# Side-chain swaps in an antibody Fv against a Hint domain-containing protein

The target is a Hedgehog/Intein (Hint) domain-containing protein from Pseudooceanicola marinus.

Target sequence: MHPEYAKSYPARNSSGARHAAVIPSDSTDLPVRPRALYVGTGGDLALRDAAGVVAIRRNVAAGTEIAFEAVRVMATGTTASDILAIW

Starting Fv, numbered sequentially along each chain: VH: QVQLQQSGPELVRPGVSVKISCKGSGYTFTTNLLHWVKQSHAKSLEWIGVFLPYNGSANYNQKFKGRATMTVDKSSSTAYMELARLTSEDSAIYYCARDDTDRRGSSGLAYWGQGTSVTVSS VL: DIVLTQSPASLAVSLGQRATISCRASESLLLFGENVLNWFQQKPGQPPKLLISAASNLESGVPARFIGSGSGTDFSLNIHPVEEDDTAMYFCQQDKKTPYTFGGGTKLEIK

Nothing here is measured in the laboratory: the structures are predicted, and each outcome reflects how a model rates the interface.

## 1. VH S107D

The swap VH S107D, in CDR-H3, ranks higher than the starting design and becomes the reference on which the next trial builds. The serine hydrogen-bonds to target R72 and, backbone to backbone, to target S27. Aspartate keeps the backbone bond and forms salt bridges with target R48 and R72, while neighbouring VH S106 gains a hydrogen bond to target T28. A negative charge probably suits these arginines better than a neutral hydroxyl does.

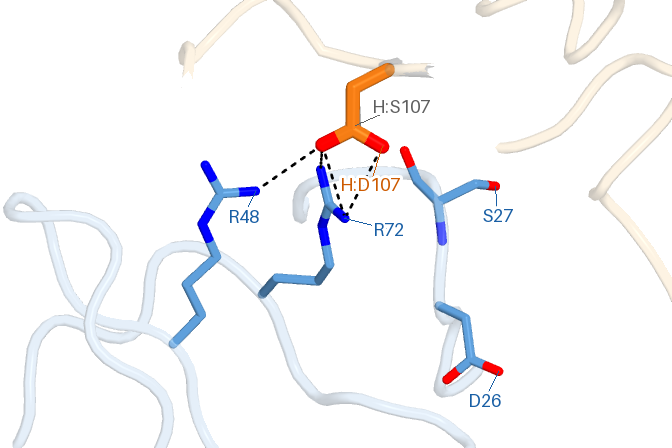
VH S107D, with the old side chain in gray, the new one in orange, and target D26, S27, R48 and R72 in blue. Only one of the repeated predictions is pictured each time, with dashes for its possible hydrogen bonds; the text counts only contacts that most of the models share.

## 2. VH V50S

Computed binding goes up with VH V50S in CDR-H2, and the swap joins the reference. Valine only grazes target D26 and T76, whereas serine hydrogen-bonds to T76, which loses its bond to VH N59. VH L52 now also rests against that threonine, and VH T31 gains a backbone bond with target V54. A small polar side chain seems the better partner for the threonine hydroxyl.

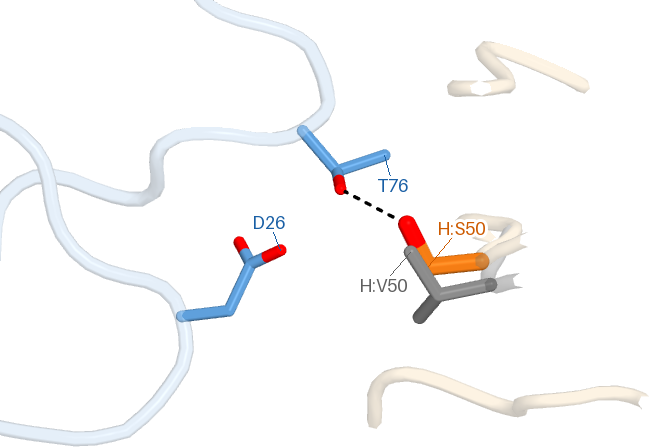
VH V50S beside target D26 and T76.

## 3. VH G105H

VH G105H, in CDR-H3, is expected to reduce affinity and is dropped. Histidine preserves the main-chain pairing with target D29, but the glycine's additional backbone hydrogen bonds to target D29 and R72 disappear. Lacking a side chain, glycine may let the loop adopt a shape that a larger residue hinders.

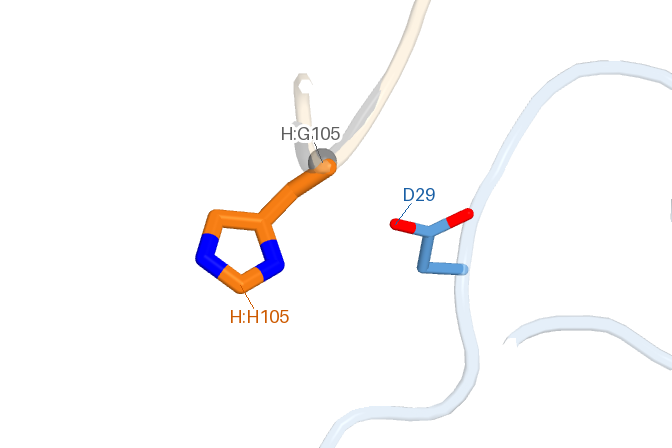
VH G105H next to target D29.

## 4. VH S50P, L52F and D107T

Together, VH S50P, L52F and D107T rank far lower than the reference, which stands. Proline cannot supply the serine's hydrogen bond to target T76, and phenylalanine keeps the leucine's contacts with target V54 and I56 but not T76. Threonine still bonds to target S27 but forfeits the salt bridges to target R48 and R72, although VH D99 picks up one with R72. The lost polar contacts are plausible causes, but no single swap can be blamed.

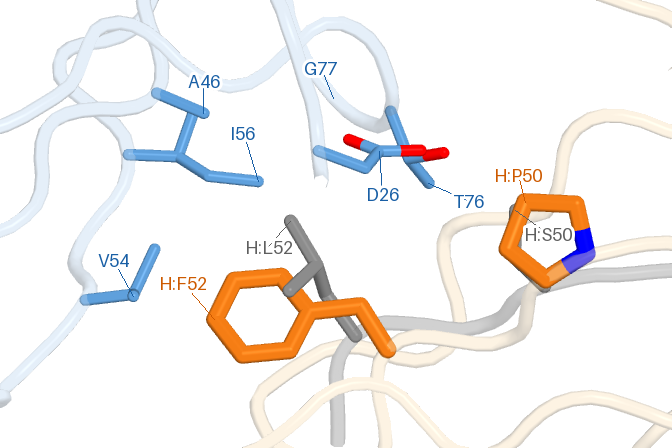
VH L52F and S50P among target D26, V54, I56 and T76.

## 5. VL L31I

With VL L31I in CDR-L1, computed binding goes down, so leucine stays. Leucine lies against target I23 and T28, while isoleucine reaches only I23. VL F32 also loses contact with target L30, and VL D95 loses its backbone hydrogen bond to target S27. Since the two side chains are isomers, the likely issue is shape: isoleucine branches closer to the backbone.

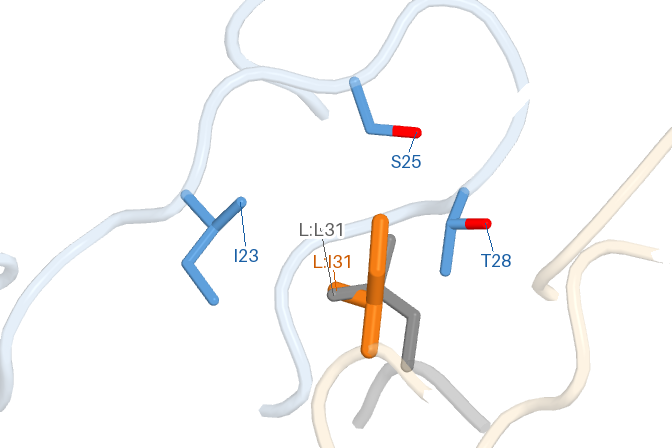
VL L31I with target I23, S25 and T28.

## 6. VL L31S

VL L31S is expected to reduce affinity sharply and is not kept. Serine gives up target I23 and only brushes T28. The hydrogen bond from VH S106 to target T28 also goes, as does the contact between VL F32 and target L30. Read with the previous trial, this suggests that the position needs hydrophobic bulk with enough reach to span target I23 and T28.

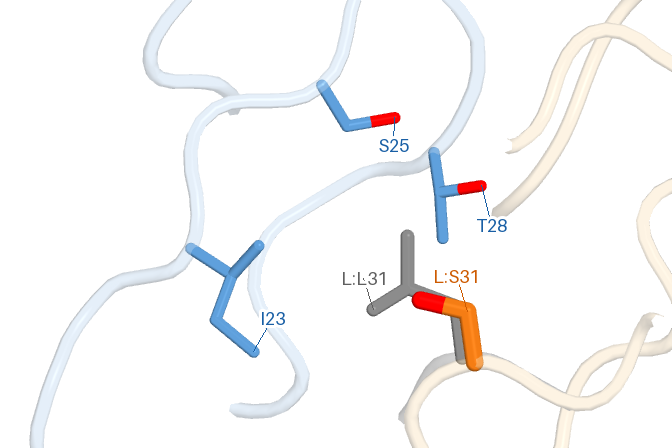
VL L31S with target I23, S25 and T28.

## 7. VH L33H with VL F32G and Y100K

The combination of VH L33H, VL F32G and VL Y100K ranks far lower and is discarded. In the reference, VH L33 sits against target D26, M74 and T76, VL F32 covers target I23, L30 and P31, and VL Y100 hydrogen-bonds to target D26. The variant cannot be placed reliably on the target, so its contacts are unknown. Disturbing all these sites at once may remove too much of the interface.

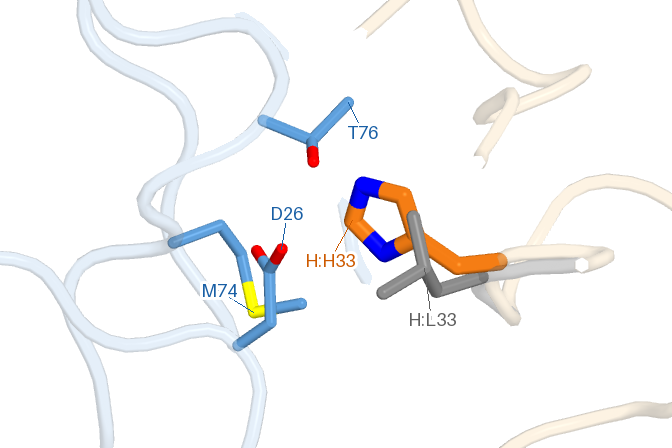
VH L33H, overlaid on the reference pose, near target D26, M74 and T76.

## 8. VL Y100F

Computed binding falls with VL Y100F in CDR-L3, and the reference keeps its tyrosine. Without the hydroxyl, the ring loses its hydrogen bond to target D26 and makes only glancing contact there. The bond from VH S50 to target T76 and the contact of VL L31 with target I23 vanish too. The hydroxyl therefore appears to help position more than its own ring.

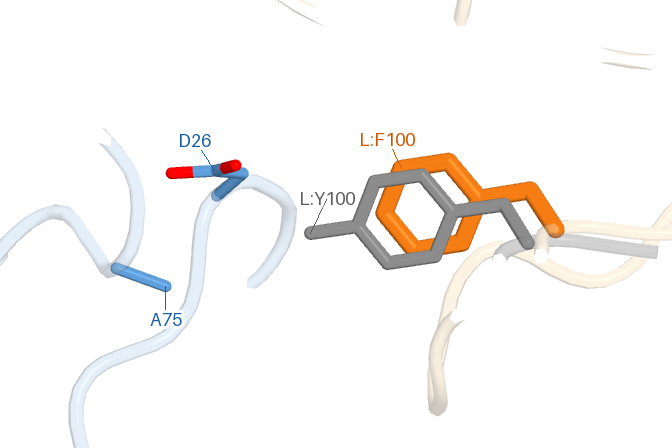
VL Y100F beside target D26 and A75.

## 9. VH D99F, T101V and G105N

A large reduction in affinity is predicted for the CDR-H3 swaps VH D99F, T101V and G105N, and none is retained. Phenylalanine trades the salt bridge with target R48 for contact with target D26 and S27. Valine loses the threonine's contact with target G52, and asparagine, like histidine earlier, keeps only the main-chain pairing with target D29. Removing the charge may matter most, but this trial does not isolate it.

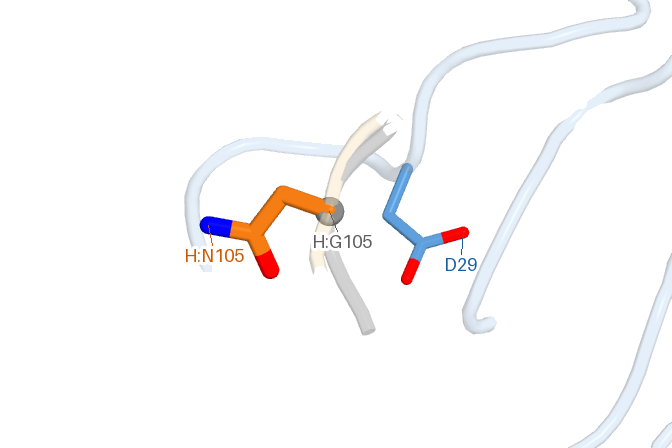
VH G105N next to target D29.

## 10. VH Y54G and R104Q with VL D95V

The variant carrying VH Y54G, VH R104Q and VL D95V ranks lower, leaving the reference unchanged. Glycine removes the ring that lies on target A55 and I56; nearby, VH T31 releases target V53 and V54, and VH L52 releases target I56. Glutamine loses only a marginal contact with target D29, and valine preserves the aspartate's interactions with target S27. The missing tyrosine is thus the likeliest cause, though it is not tested alone.

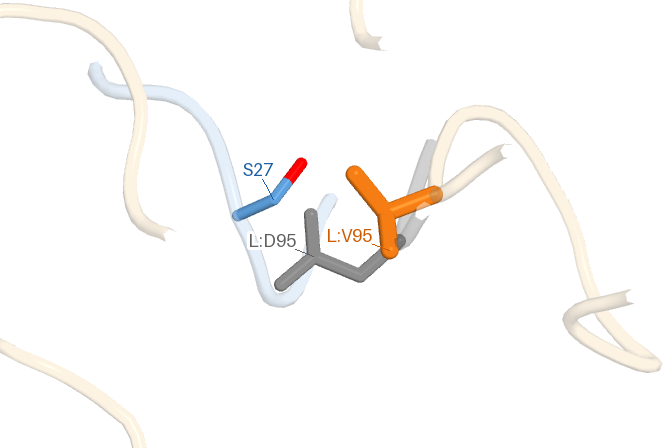
VL D95V beside target S27.

## 11. VL L31F, E34Q and D95L

VL L31F, E34Q and D95L are together expected to enhance affinity, and all three enter the reference. Phenylalanine keeps target I23 and T28 and adds S25, although VL F32 loses target L30. Glutamine still meets target T28, and leucine retains the backbone hydrogen bond and close contact with target S27. The broader ring may help, as may removing two negative charges near a target loop bearing D26 and D29, but these contributions cannot be separated.

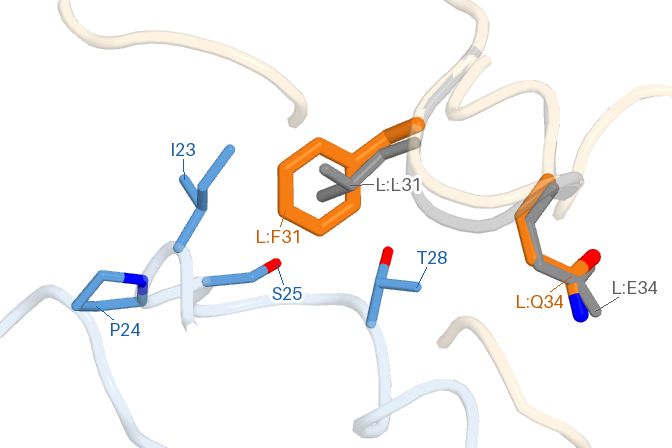
VL L31F and E34Q with target I23, P24, S25 and T28.

## 12. VH D107Y

Computed binding drops steeply with VH D107Y, so aspartate remains. Tyrosine leans against target S27 but has neither the backbone bond to it nor the salt bridges with target R48 and R72. VH G105 also loses its pairing with target D29, and VH S106 its hold on target T28. A bulky neutral ring apparently both removes the charge match and unsettles this stretch of CDR-H3.

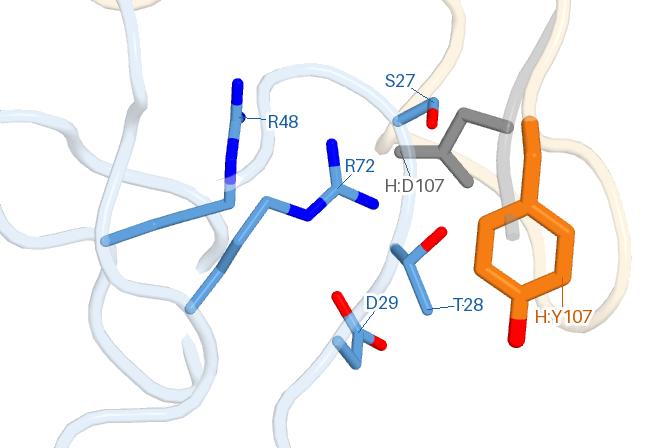
VH D107Y among target S27, T28, D29, R48 and R72.

## 13. VH S50V and G105H with VL V36L

Combining VH S50V, VH G105H and VL V36L gives a design that ranks far lower and is set aside. Restoring valine undoes the contacts gained in trial 2, while VH N59 regains its bond to target T76. Histidine keeps the backbone pairing with target D29, and VL L36, like the valine before it, only skims the target. Earlier single swaps favor VH S50 and G105, so two penalties may be adding up.

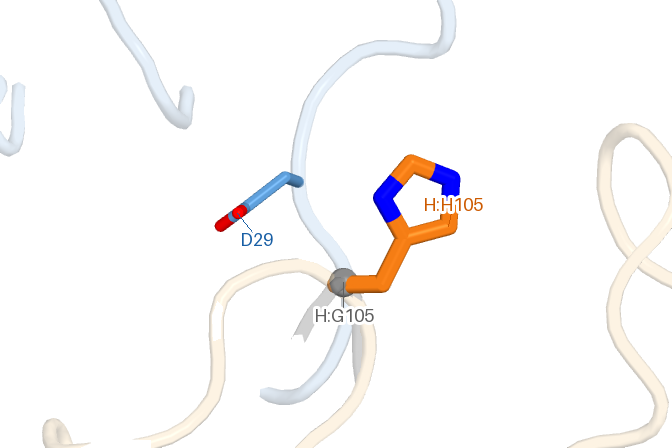
VH G105H next to target D29.

## 14. VH N55Y

VH N55Y, in CDR-H2, is expected to reduce affinity and is not carried forward. Tyrosine keeps the asparagine's contact with target I56, adds target A55 and makes a backbone hydrogen bond to target R58. However, VH Y54 loses target A55, and VH T31 loses target V53 and V54. The new ring seems to gain its contacts at the expense of more useful ones.

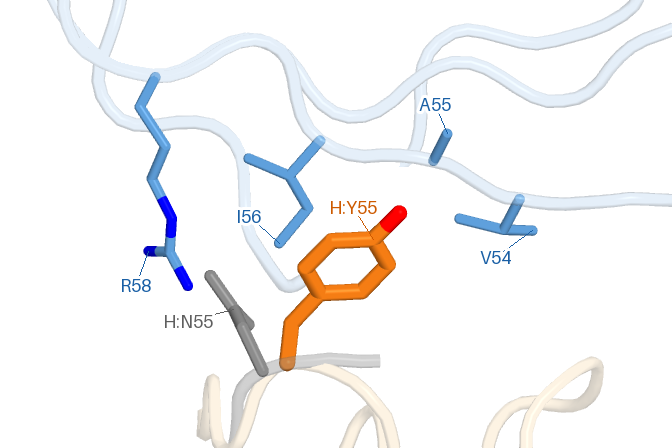
VH N55Y along target V54, A55, I56 and R58.

## 15. VH S106L

With VH S106L in CDR-H3, the design ranks lower and the reference holds. Serine nestles against target T28 and hydrogen-bonds to it, whereas leucine finds no lasting contact. VL Q34 loses touch with target T28 as well. A small hydroxyl-bearing residue probably fits this polar spot better than a larger hydrophobic one.

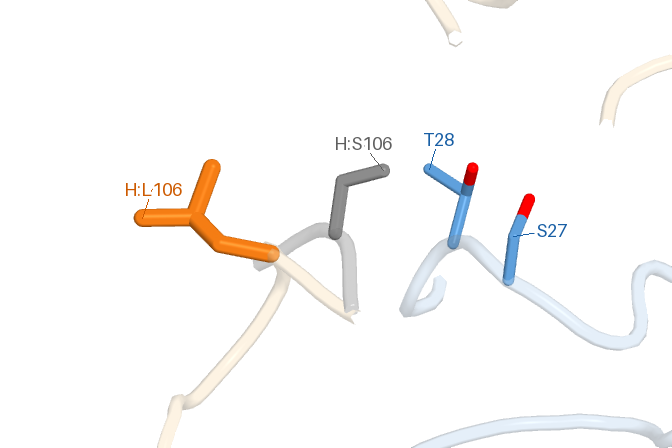
VH S106L beside target S27 and T28.

## The final design and what the target favors

The best design is the reference from trial 11, which ranks far higher than the start. It carries VH V50S and S107D with VL L31F, E34Q and D95L.

Final sequence: VH: QVQLQQSGPELVRPGVSVKISCKGSGYTFTTNLLHWVKQSHAKSLEWIGSFLPYNGSANYNQKFKGRATMTVDKSSSTAYMELARLTSEDSAIYYCARDDTDRRGSDGLAYWGQGTSVTVSS VL: DIVLTQSPASLAVSLGQRATISCRASESLLFFGQNVLNWFQQKPGQPPKLLISAASNLESGVPARFIGSGSGTDFSLNIHPVEEDDTAMYFCQQLKKTPYTFGGGTKLEIK

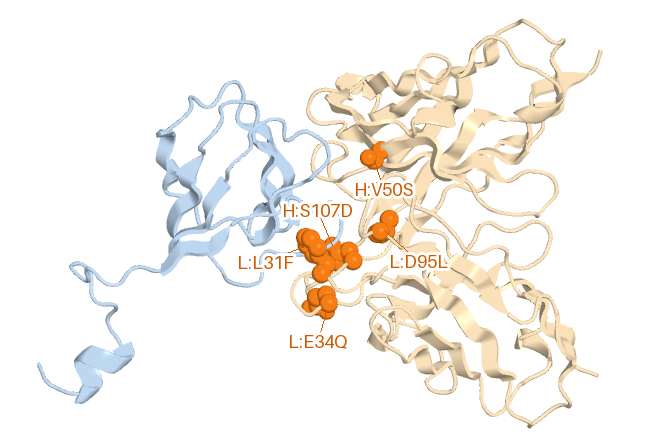
The final complex, with the target in pale blue, the binder in pale orange and side chains that differ from the start as orange spheres.

The predictions favor a binder that follows the target loop from I23 to P31 while matching the charge of target R48 and R72. In CDR-H3, this means aspartate at VH 107 and probably VH 99, glycine at VH 105 and serine at VH 106. Hydroxyls are also preferred at VH S50, facing target T76, and VL Y100, facing target D26.

Hydrophobic contacts surround these polar ones. VL 31 suits leucine or phenylalanine, the latter tested only alongside neutral residues at VL 34 and 95. VH T31, L52 and Y54 line the target strand from V53 to I56, while VH L33 covers target M74 and VL F32 covers target I23 and P31, although none of these is swapped alone.

The predictions disfavor bulky side chains at VH 105 to 107, a short or β-branched residue at VL 31, loss of the interface hydroxyls, and tyrosine at VH 55, where new contacts come with the loss of existing ones.